# Minibinder design against a Spirosoma telluris CHAP domain-containing protein

The target was a CHAP domain-containing protein from Spirosoma telluris.

Target sequence: MASWAVGTAVIKINGSISKKQYGEGACASHVHAALHAAGIHIIPPASQDAKDYGPSLLMAGFQDKGPLKEGSWVAGDVVVFPKVSGHPHGHVAIYDGVHWVSDFVQPTILANRHDYKGSSYIVYRKD

Starting binder sequence: QRLGFKSVDEAVDFAMARPAILKEALREMGLNPNPKNSVIRTFLKQFSPKDQADFVARLRRVAAQ

A model of the two together, with the target as the first chain:
């Protein structure tokens, strides 16, 4: 499935998500729902932790694009963050072409600029 | 046990030993049928007990076809 088609479906799903500033603990289920609505089936990890989503994405046909910087992101991209202090489950979000969206619309790729500053992340893309 | 395997590693070894069957099972699930071995091994180890049981049942059914 082309990233354009994923991005189009994600734009529709993300447009219905509340613009909460805070929504930890639900990011993985929101991204899973967005991918499902786009016709992309993933089998989530048993932990259901966002930090563990990488293998599930790779098995669904996403490719590891590394820590892509702003300007290189395309709609349908999925970002996975490892656990960091205060966030033992990590974080996951999907790009709609304008914002990274988890269980809330994020101002930046970092769900919390202070807590995730300098953390490693991986962007996954399905071509 | 509910999965027919004594451990996650046993279930993973079962799947990895049957590459043609594994590939068809993955294709039926709409997943990447040609993953790197390290990726699929990690993926299968992350399965819940229910997902493991479902996957093994699929492997057995595909093998019978």
């Amino acid at each position: 499935m082309a990233s354009w088609a994923v991005g189009t479906a994600v734009i529709k799903i993300n447009g219905s998500i509340s613009k909460k500033q805070y929504g930890e603990g639900a990011c993985a289920s929101h991204v899973h729902a967005a991918l499902h609505a786009a016709g992309i089936h993933i089998i989530p990890p048993a932990s259901q932790d966002a930090k563990d989503y990488g293998p599930s994405l790779l098995m669904a046909g996403f490719q590891d694009k590394g820590p892509l910087k702003e300007g290189s992101w395309v709609a349908g991209d999925v970002v996975v963050f490892p656990k960091v202090s205060g966030h033992p489950h990590g974080h996951v979000a999907i790009y709609d072409g304008v914002h990274w969206v988890s269980d809330f619309v994020q101002p930046t790729i970092l769900a919390n600029r202070h807590d995730y500053k300098g953390s490693s992340y991986i962007v996954y893309r399905k071509d | 046990q509910r999965l027919g395997f004594k451990s996650v590693d046993e279930a993973v070894d079962f799947a990895m030993a049957r590459p043609a069957i594994l590939k068809e099972a993955l294709r039926e699930m709409g997943l990447n049928p040609n993953p790197k071995n390290s990726v699929i091994r990690t993926f299968l180890k992350q399965f819940s007990p229910k997902d493991q049981a479902d996957f093994v049942a699929r492997l057995r059914r595909v093998a019978a076809q």

All structures and outcomes here are a model's predictions, plausible but never checked by experiment.

## Ile40→Val/Thr42→Val/Phe43→His

The first candidate, with Ile40→Val/Thr42→Val/Phe43→His in the binder's third helix, ranked worse than the starting design. Originally, Ile40 lay against target Met59, Thr42 against target Pro55, and Phe43 among target Ile43, Pro55, Ser56 and Met59. The candidate could not be placed reliably on the target. Losing nonpolar bulk may have mattered, but no single replacement could be blamed.

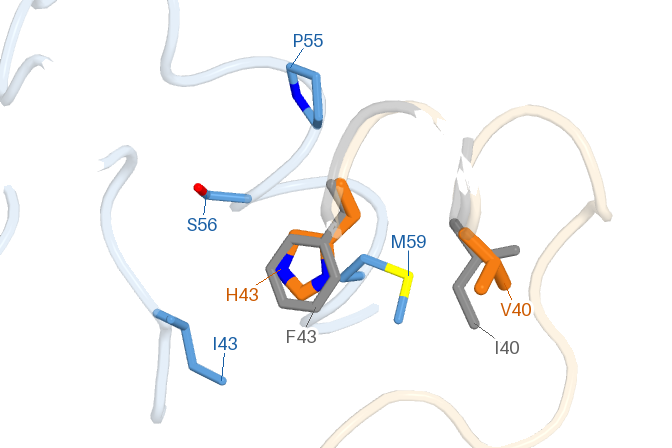
Binder replacements Phe43→His and Ile40→Val, with old side chains in gray, new ones in orange, and target Ile43, Pro55, Ser56 and Met59 in blue. Each close-up shows one of several predicted models, with close polar atoms joined by dashes; only those that persist from model to model count as bonds in the text.

## Asn32→Asp/Phe43→Tyr/Phe47→Gly

The calculation disfavored Asn32→Asp/Phe43→Tyr/Phe47→Gly relative to the starting design. Binder loop residue Asn32 had touched target Met59 and shared a backbone hydrogen bond with it, while Phe47, just past the third helix, had joined Phe43 against target Ile43. The new binding mode was uncertain, and the effects of an added charge, an added hydroxyl and a lost ring could not be separated.

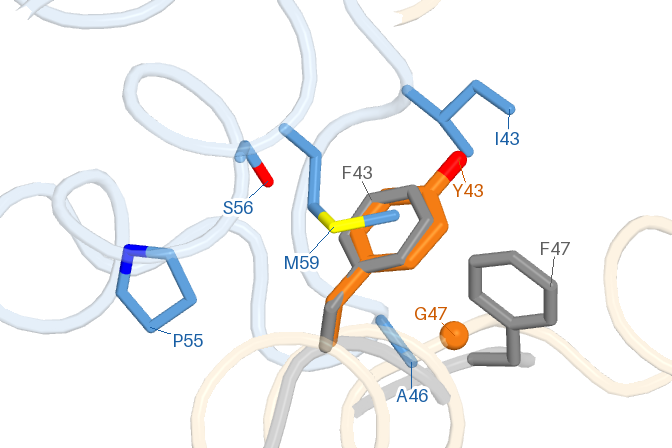
Phe43→Tyr and Phe47→Gly with target Ile43, Ala46, Pro55, Ser56 and Met59.

## Asp13→Glu

Predicted affinity rose sharply with Asp13→Glu, and this candidate became the current lead. Neither side chain at this position in the binder's first helix made lasting contact with the target. Elsewhere, binder Val39 traded target Met59 for Pro55. Glutamate generally suits helices better than aspartate and may have steadied the fold, but the contacts did not explain so large a gain.

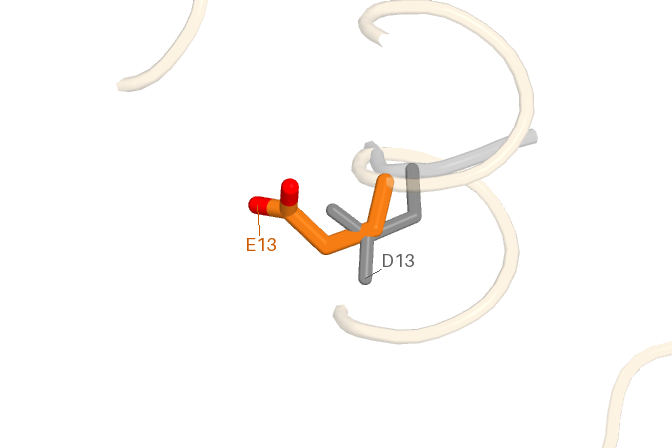
Asp13→Glu, with no target residue near enough to be shown.

## Pro35→Val

With Pro35→Val, the binder was predicted to bind better, and the replacement joined Glu13 in the current lead. In the loop between the binder's second and third helices, valine rested on target Met59 as proline had, while binder Asn32 stopped packing there. Freeing the backbone from proline's ring may have let the loop settle more comfortably while keeping a nonpolar group beside the methionine.

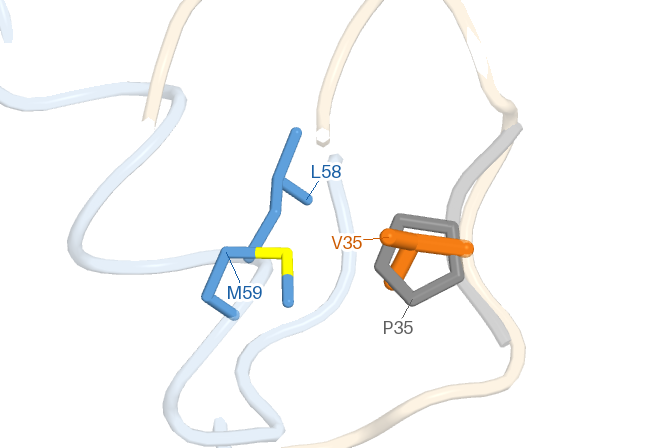
Pro35→Val beside target Leu58 and Met59.

## Gln46→Asn

Gln46→Asn, near the end of the binder's third helix, ranked worse than the current lead. Asparagine kept the packing against target Pro45 and the backbone hydrogen bond with target Ala46, but lost the hydrogen bond to the backbone of target Asp52. Being a methylene shorter, its amide probably could not reach that far.

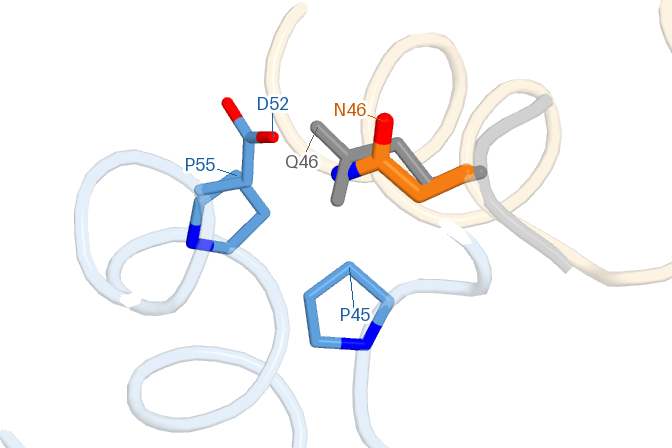
Gln46→Asn with target Pro45, Asp52 and Pro55.

## Leu31→Ser

Leu31→Ser was expected to hurt badly. From the loop after the binder's second helix, leucine had covered part of target Met59, whereas the serine candidate had no dependable placement. A small polar side chain was probably a poor partner for the greasy methionine, and may also have left the loop less well supported.

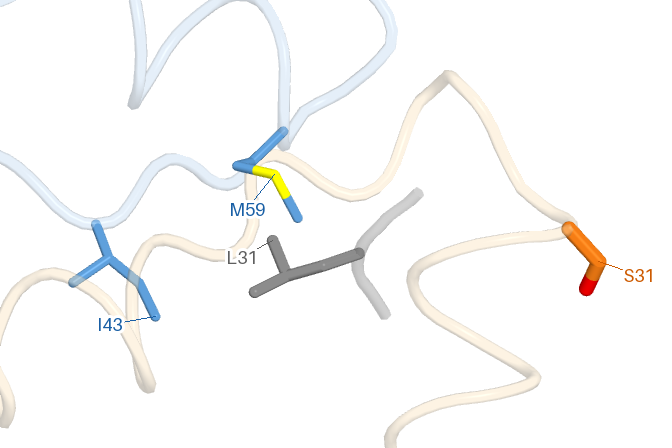
Leu31→Ser near target Ile43 and Met59, with the candidate superimposed on the earlier design's pose.

## Thr42→Leu/Phe43→Tyr/Gln46→Asn

Combining Thr42→Leu/Phe43→Tyr/Gln46→Asn made predicted affinity fall steeply. These third-helix residues of the binder had together spanned target Ile43, Pro45, Ala46, Asp52, Pro55, Ser56 and Met59, and the model could no longer position the binder with confidence. Asn46 had already been unfavorable alone, but the shares of Leu42 and Tyr43 were not resolved here.

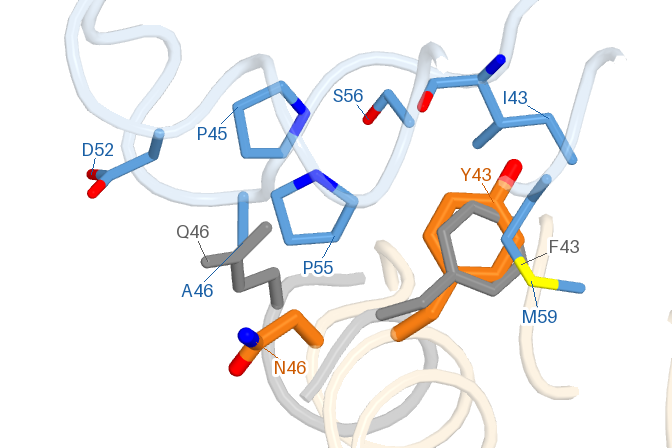
Phe43→Tyr and Gln46→Asn with target Ile43, Pro45, Ala46, Asp52, Pro55, Ser56 and Met59.

## Leu31→Val/Phe43→Ile/Phe47→Leu

The candidate carrying Leu31→Val/Phe43→Ile/Phe47→Leu ranked far worse than the current lead. The original binder residues had covered the target's Met59 and Ile43, and no trustworthy arrangement emerged without them. All the replacements were hydrophobic but smaller, so their combined loss of volume may have left the interface underfilled.

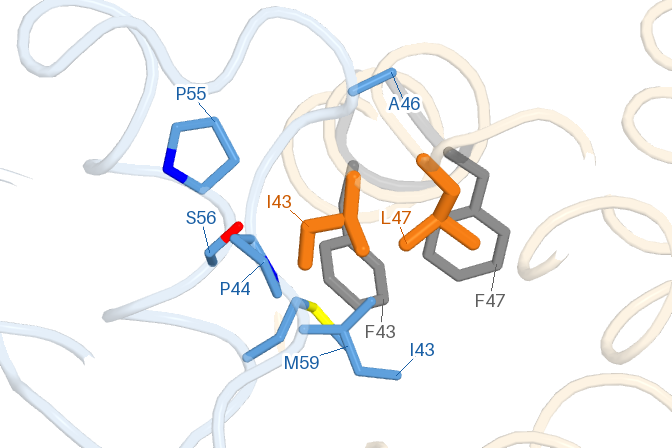
Phe43→Ile and Phe47→Leu, overlaid on the earlier design's pose, with target Ile43, Pro44, Ala46, Pro55, Ser56 and Met59.

## Phe43→His

On its own, Phe43→His was predicted to bind worse. Histidine still reached target Ile43, Pro55, Ser56 and Met59. Binder Leu31 gained contact with target Ile43, and binder Asn32 and Val39 with Met59, but binder Gln46 lost its hydrogen bond to target Asp52. The smaller, more polar ring probably suited this largely nonpolar patch less well, despite having the same neighbors.

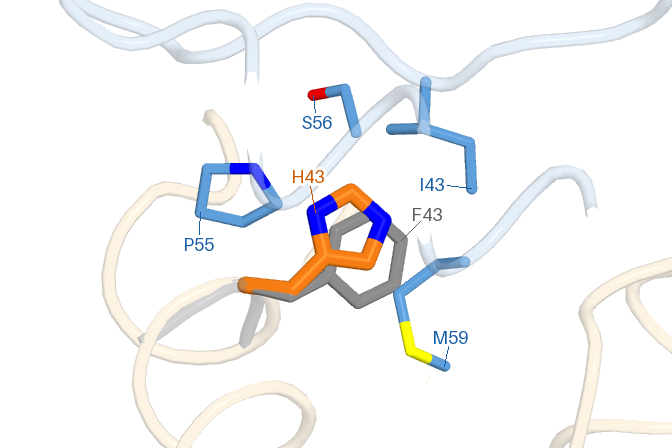
Phe43→His among target Ile43, Pro55, Ser56 and Met59.

## Ser48→Met

The calculation strongly disfavored Ser48→Met, in the loop after the binder's third helix. Serine had only grazed target Ala46, and methionine found no consistent partner on the target. That small difference did not account for the size of the drop. Serine often caps the start of a helix, so it may have been supporting the binder's fourth helix.

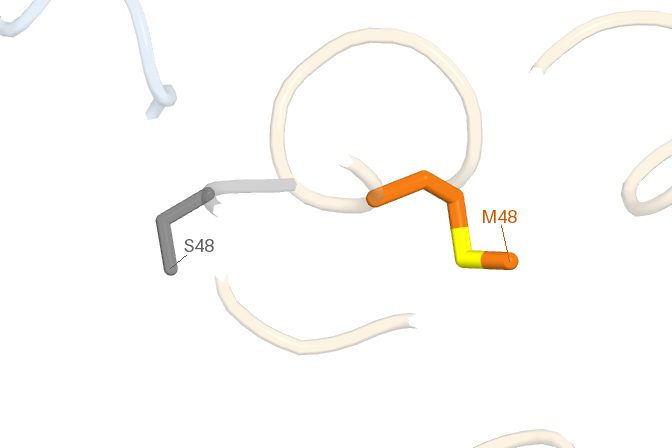
Ser48→Met, with the old binder superimposed on the new pose and no target residue close enough to draw.

## Leu26→Phe

Leu26→Phe left predicted affinity essentially unchanged, and the current lead was kept. From the binder's second helix, phenylalanine met target Met59 as leucine had, and binder Asn32 regained its packing there. The position seemed to accept either hydrophobic side chain, with no reward for the larger one.

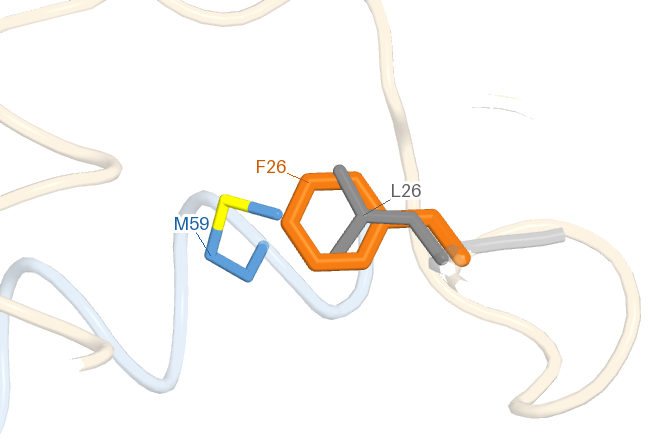
Leu26→Phe next to target Met59.

## Met29→Tyr

Met29→Tyr, also in the binder's second helix, was predicted to bind much worse. Methionine had only brushed target Ile43, whereas tyrosine packed against it, so the contacts alone did not explain the loss. The rigid ring may have fitted poorly where a flexible chain could adapt.

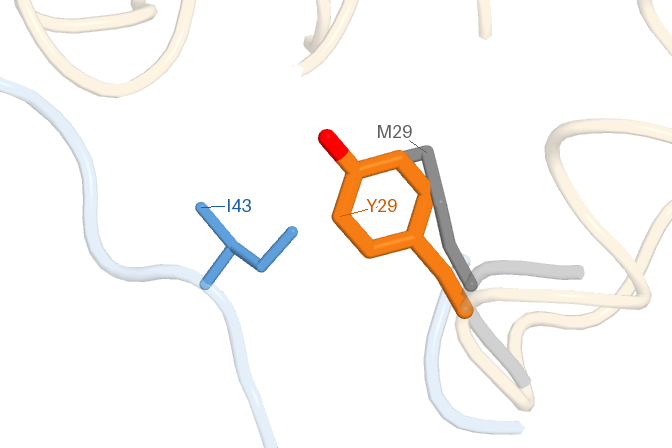
Met29→Tyr next to target Ile43.

## Asn32→Tyr

The Asn32→Tyr candidate ranked about level with the current lead and was not adopted. This binder loop position kept its backbone hydrogen bond with target Met59, which needs no particular side chain. Tyrosine added packing against target Met59, Ala60 and Gly61, but binder Val35 lost touch with Met59, so the gain and loss may have canceled.

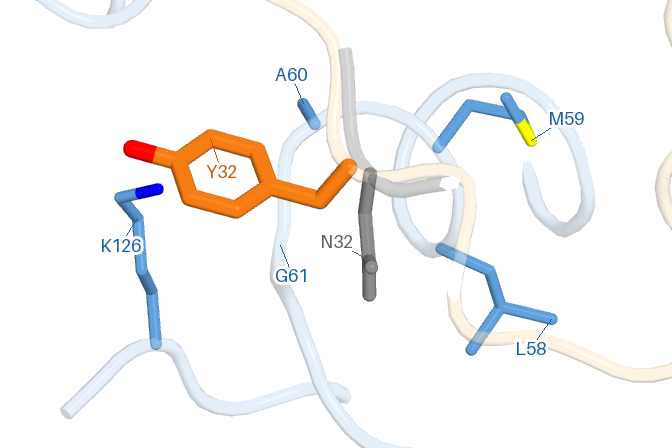
Asn32→Tyr with target Leu58, Met59, Ala60, Gly61 and Lys126.

## Leu31→Tyr/Val39→Ile/Phe43→Leu

Predicted affinity fell with Leu31→Tyr/Val39→Ile/Phe43→Leu. Binder Tyr31 extended beyond target Met59 to His41 and Ile43, and binder Ile39 kept target Pro55 but exchanged Leu58 for Met59. Binder Leu43 retained target Ile43 and Met59 while giving up Pro55 and Ser56.

Binder Ile40 and Thr42 also lost their contacts, and Gln46 shifted its packing from target Pro45 to Ala46. Thinner coverage of the target helix may have outweighed the new contacts, although no replacement was isolated.

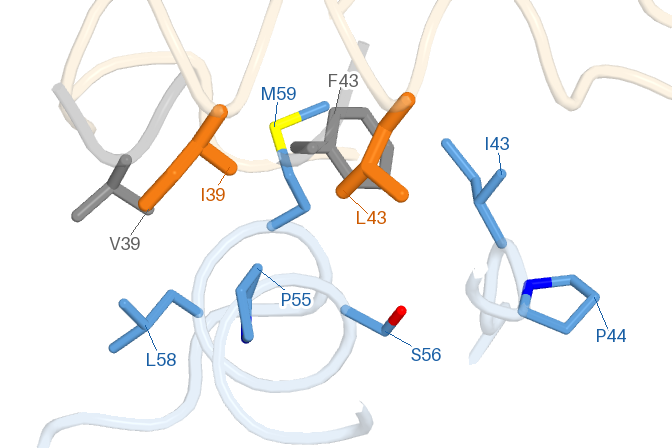
Phe43→Leu and Val39→Ile with target Ile43, Pro44, Pro55, Ser56, Leu58 and Met59.

## Lys36→Pro/Phe43→Tyr/Ser48→Asp

Lys36→Pro/Phe43→Tyr/Ser48→Asp ranked far below the current lead. Of the binder's loop residues, Lys36 had made no persistent target contact and Ser48 had scarcely reached target Ala46, whereas Phe43 sat at the center of the interface. The candidate's position on the target was unresolved, and a stiffened loop, an added hydroxyl or a new charge could each have contributed.

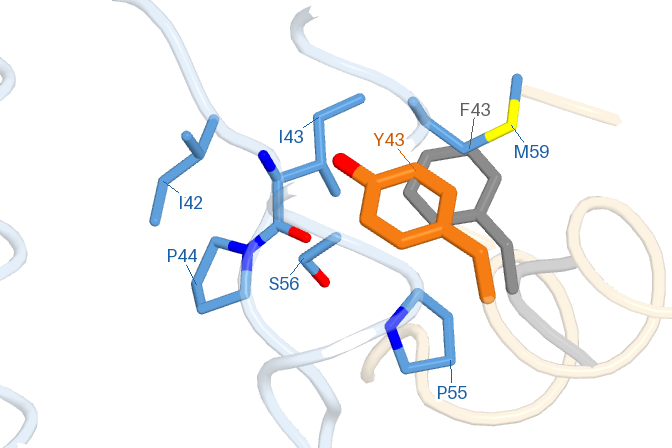
Phe43→Tyr, with the candidate overlaid on the earlier design's pose, near target Ile42, Ile43, Pro44, Pro55, Ser56 and Met59.

## Ile40→Val

Taken alone, Ile40→Val was disfavored by the calculation. Both side chains reached target Met59 from the binder's third helix, so the contact pattern offered no explanation. Valine is one carbon smaller and may have packed less snugly against the methionine or within the binder.

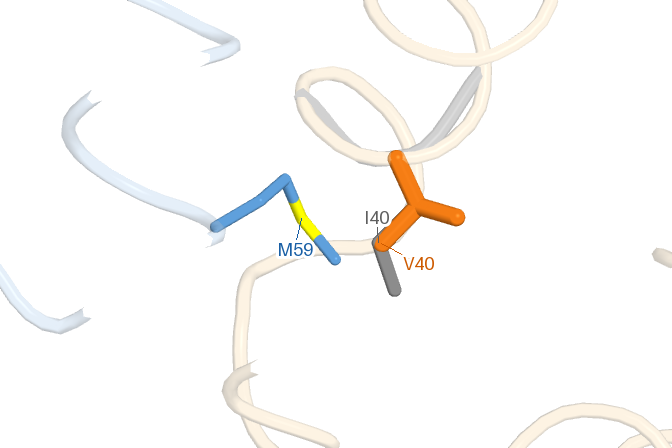
Ile40→Val against target Met59.

## Phe43→Tyr

As a single replacement, Phe43→Tyr caused a large drop in predicted affinity. Tyrosine stayed on target Pro55, Ser56 and Met59 but lost target Ile43, and its hydroxyl gained no hydrogen bond to the target. As with histidine, a polar group appeared unwelcome in this patch. Tyr43 may therefore have contributed to the poor ranking of the earlier combinations that contained it.

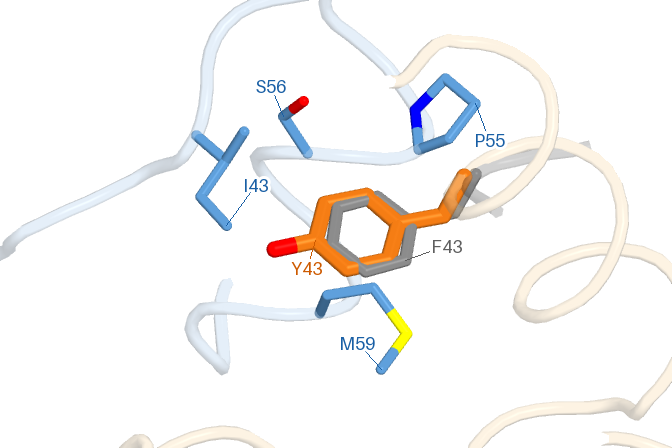
Phe43→Tyr among target Ile43, Pro55, Ser56 and Met59.

## Val39→Met

The binder was predicted to bind far worse with Val39→Met in its third helix. Methionine kept valine's contacts with target Pro55 and Leu58 and added Met59. Meanwhile, binder Leu26 came away from target Met59, and binder Asn32 picked up target Gly61. The longer chain may have crowded the area and shifted the binder out of its preferred seating.

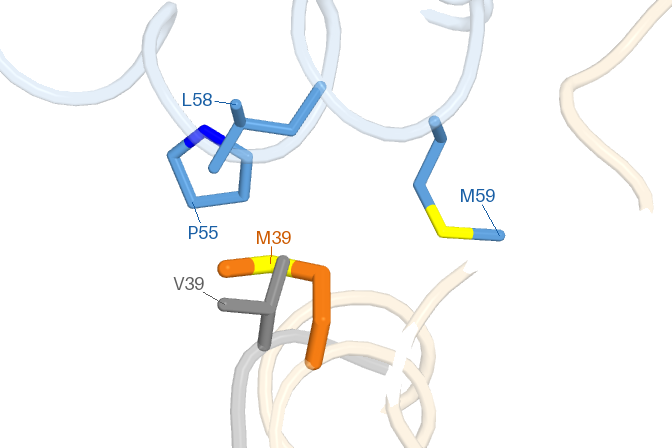
Val39→Met with target Pro55, Leu58 and Met59.

## Arg18→Asn/Ala25→Val/Phe47→Leu

The calculation favored Arg18→Asn/Ala25→Val/Phe47→Leu, which became the current lead. Binder positions 18, in the loop after the first helix, and 25, in the second helix, had no stable target contact before or after. Leu47 packed against target Ile43 as phenylalanine had. Binder Leu31 now reached target Ile43 too, and binder Asn32 again leaned on target Met59. The binder may have settled more closely over this patch, but the gain could not be assigned to any one replacement.

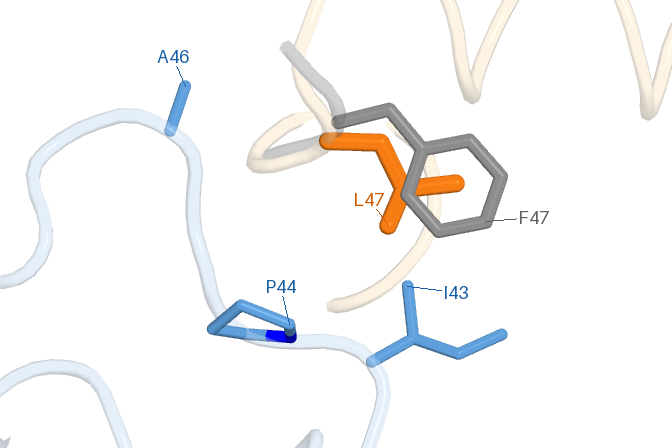
Phe47→Leu with target Ile43, Pro44 and Ala46.

## The final design

The best design overall carried Asp13→Glu/Arg18→Asn/Ala25→Val/Pro35→Val/Phe47→Leu. It ranked far better than the starting design, and its interface was modelled with confidence.

Final binder sequence: QRLGFKSVDEAVEFAMANPAILKEVLREMGLNPNVKNSVIRTFLKQLSPKDQADFVARLRRVAAQ

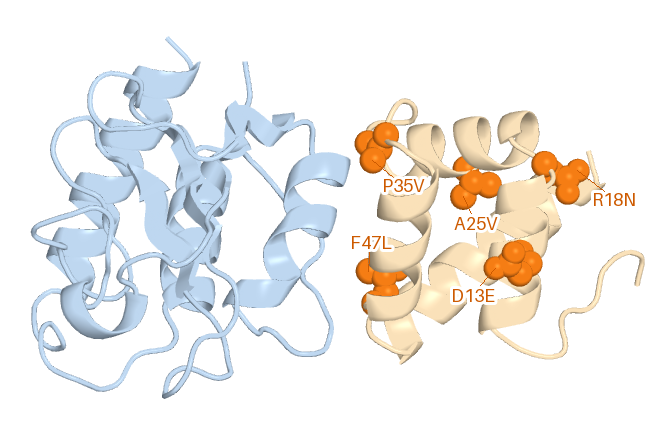
The whole final complex, with the target in pale blue, the binder in pale orange and the side chains that differ from the start as orange spheres.

## What the target wants from a binder

The predictions favored close, nonpolar coverage of the target helix bearing Pro55, Ser56, Leu58 and Met59, and of target Ile43 in the adjacent loop. In the final design, binder Leu26, Leu31, Asn32, Val35, Ile40 and Phe43 surrounded target Met59. Binder Val39 and Thr42 lay on target Pro55, binder Val35 and Val39 on Leu58, and binder Leu31, Phe43, Leu47 and Asp51 on target Ile43.

Binder position 43 bridged the target's helix and loop and did best as phenylalanine. Around it, the calculation preferred leucine at 31, valine at 35, a compact valine at 39 and isoleucine at 40. Position 26 accepted leucine or phenylalanine, and leucine at 47 was compatible with the best design.

Among polar contacts, the predictions favored glutamine at binder position 46, long enough to hydrogen bond to the backbone of target Asp52. Backbone hydrogen bonds also joined binder Gln46 to target Ala46 and binder position 32 to target Met59, the latter with either asparagine or tyrosine.

The predictions argued against polar side chains at binder positions 31 and 43, shortening at 40 or 46, and the bulkier Tyr29, Met39 and Met48. Extra contacts did not reliably raise predicted affinity, and the large gain from Glu13 suggested that positions away from the interface also deserve attention.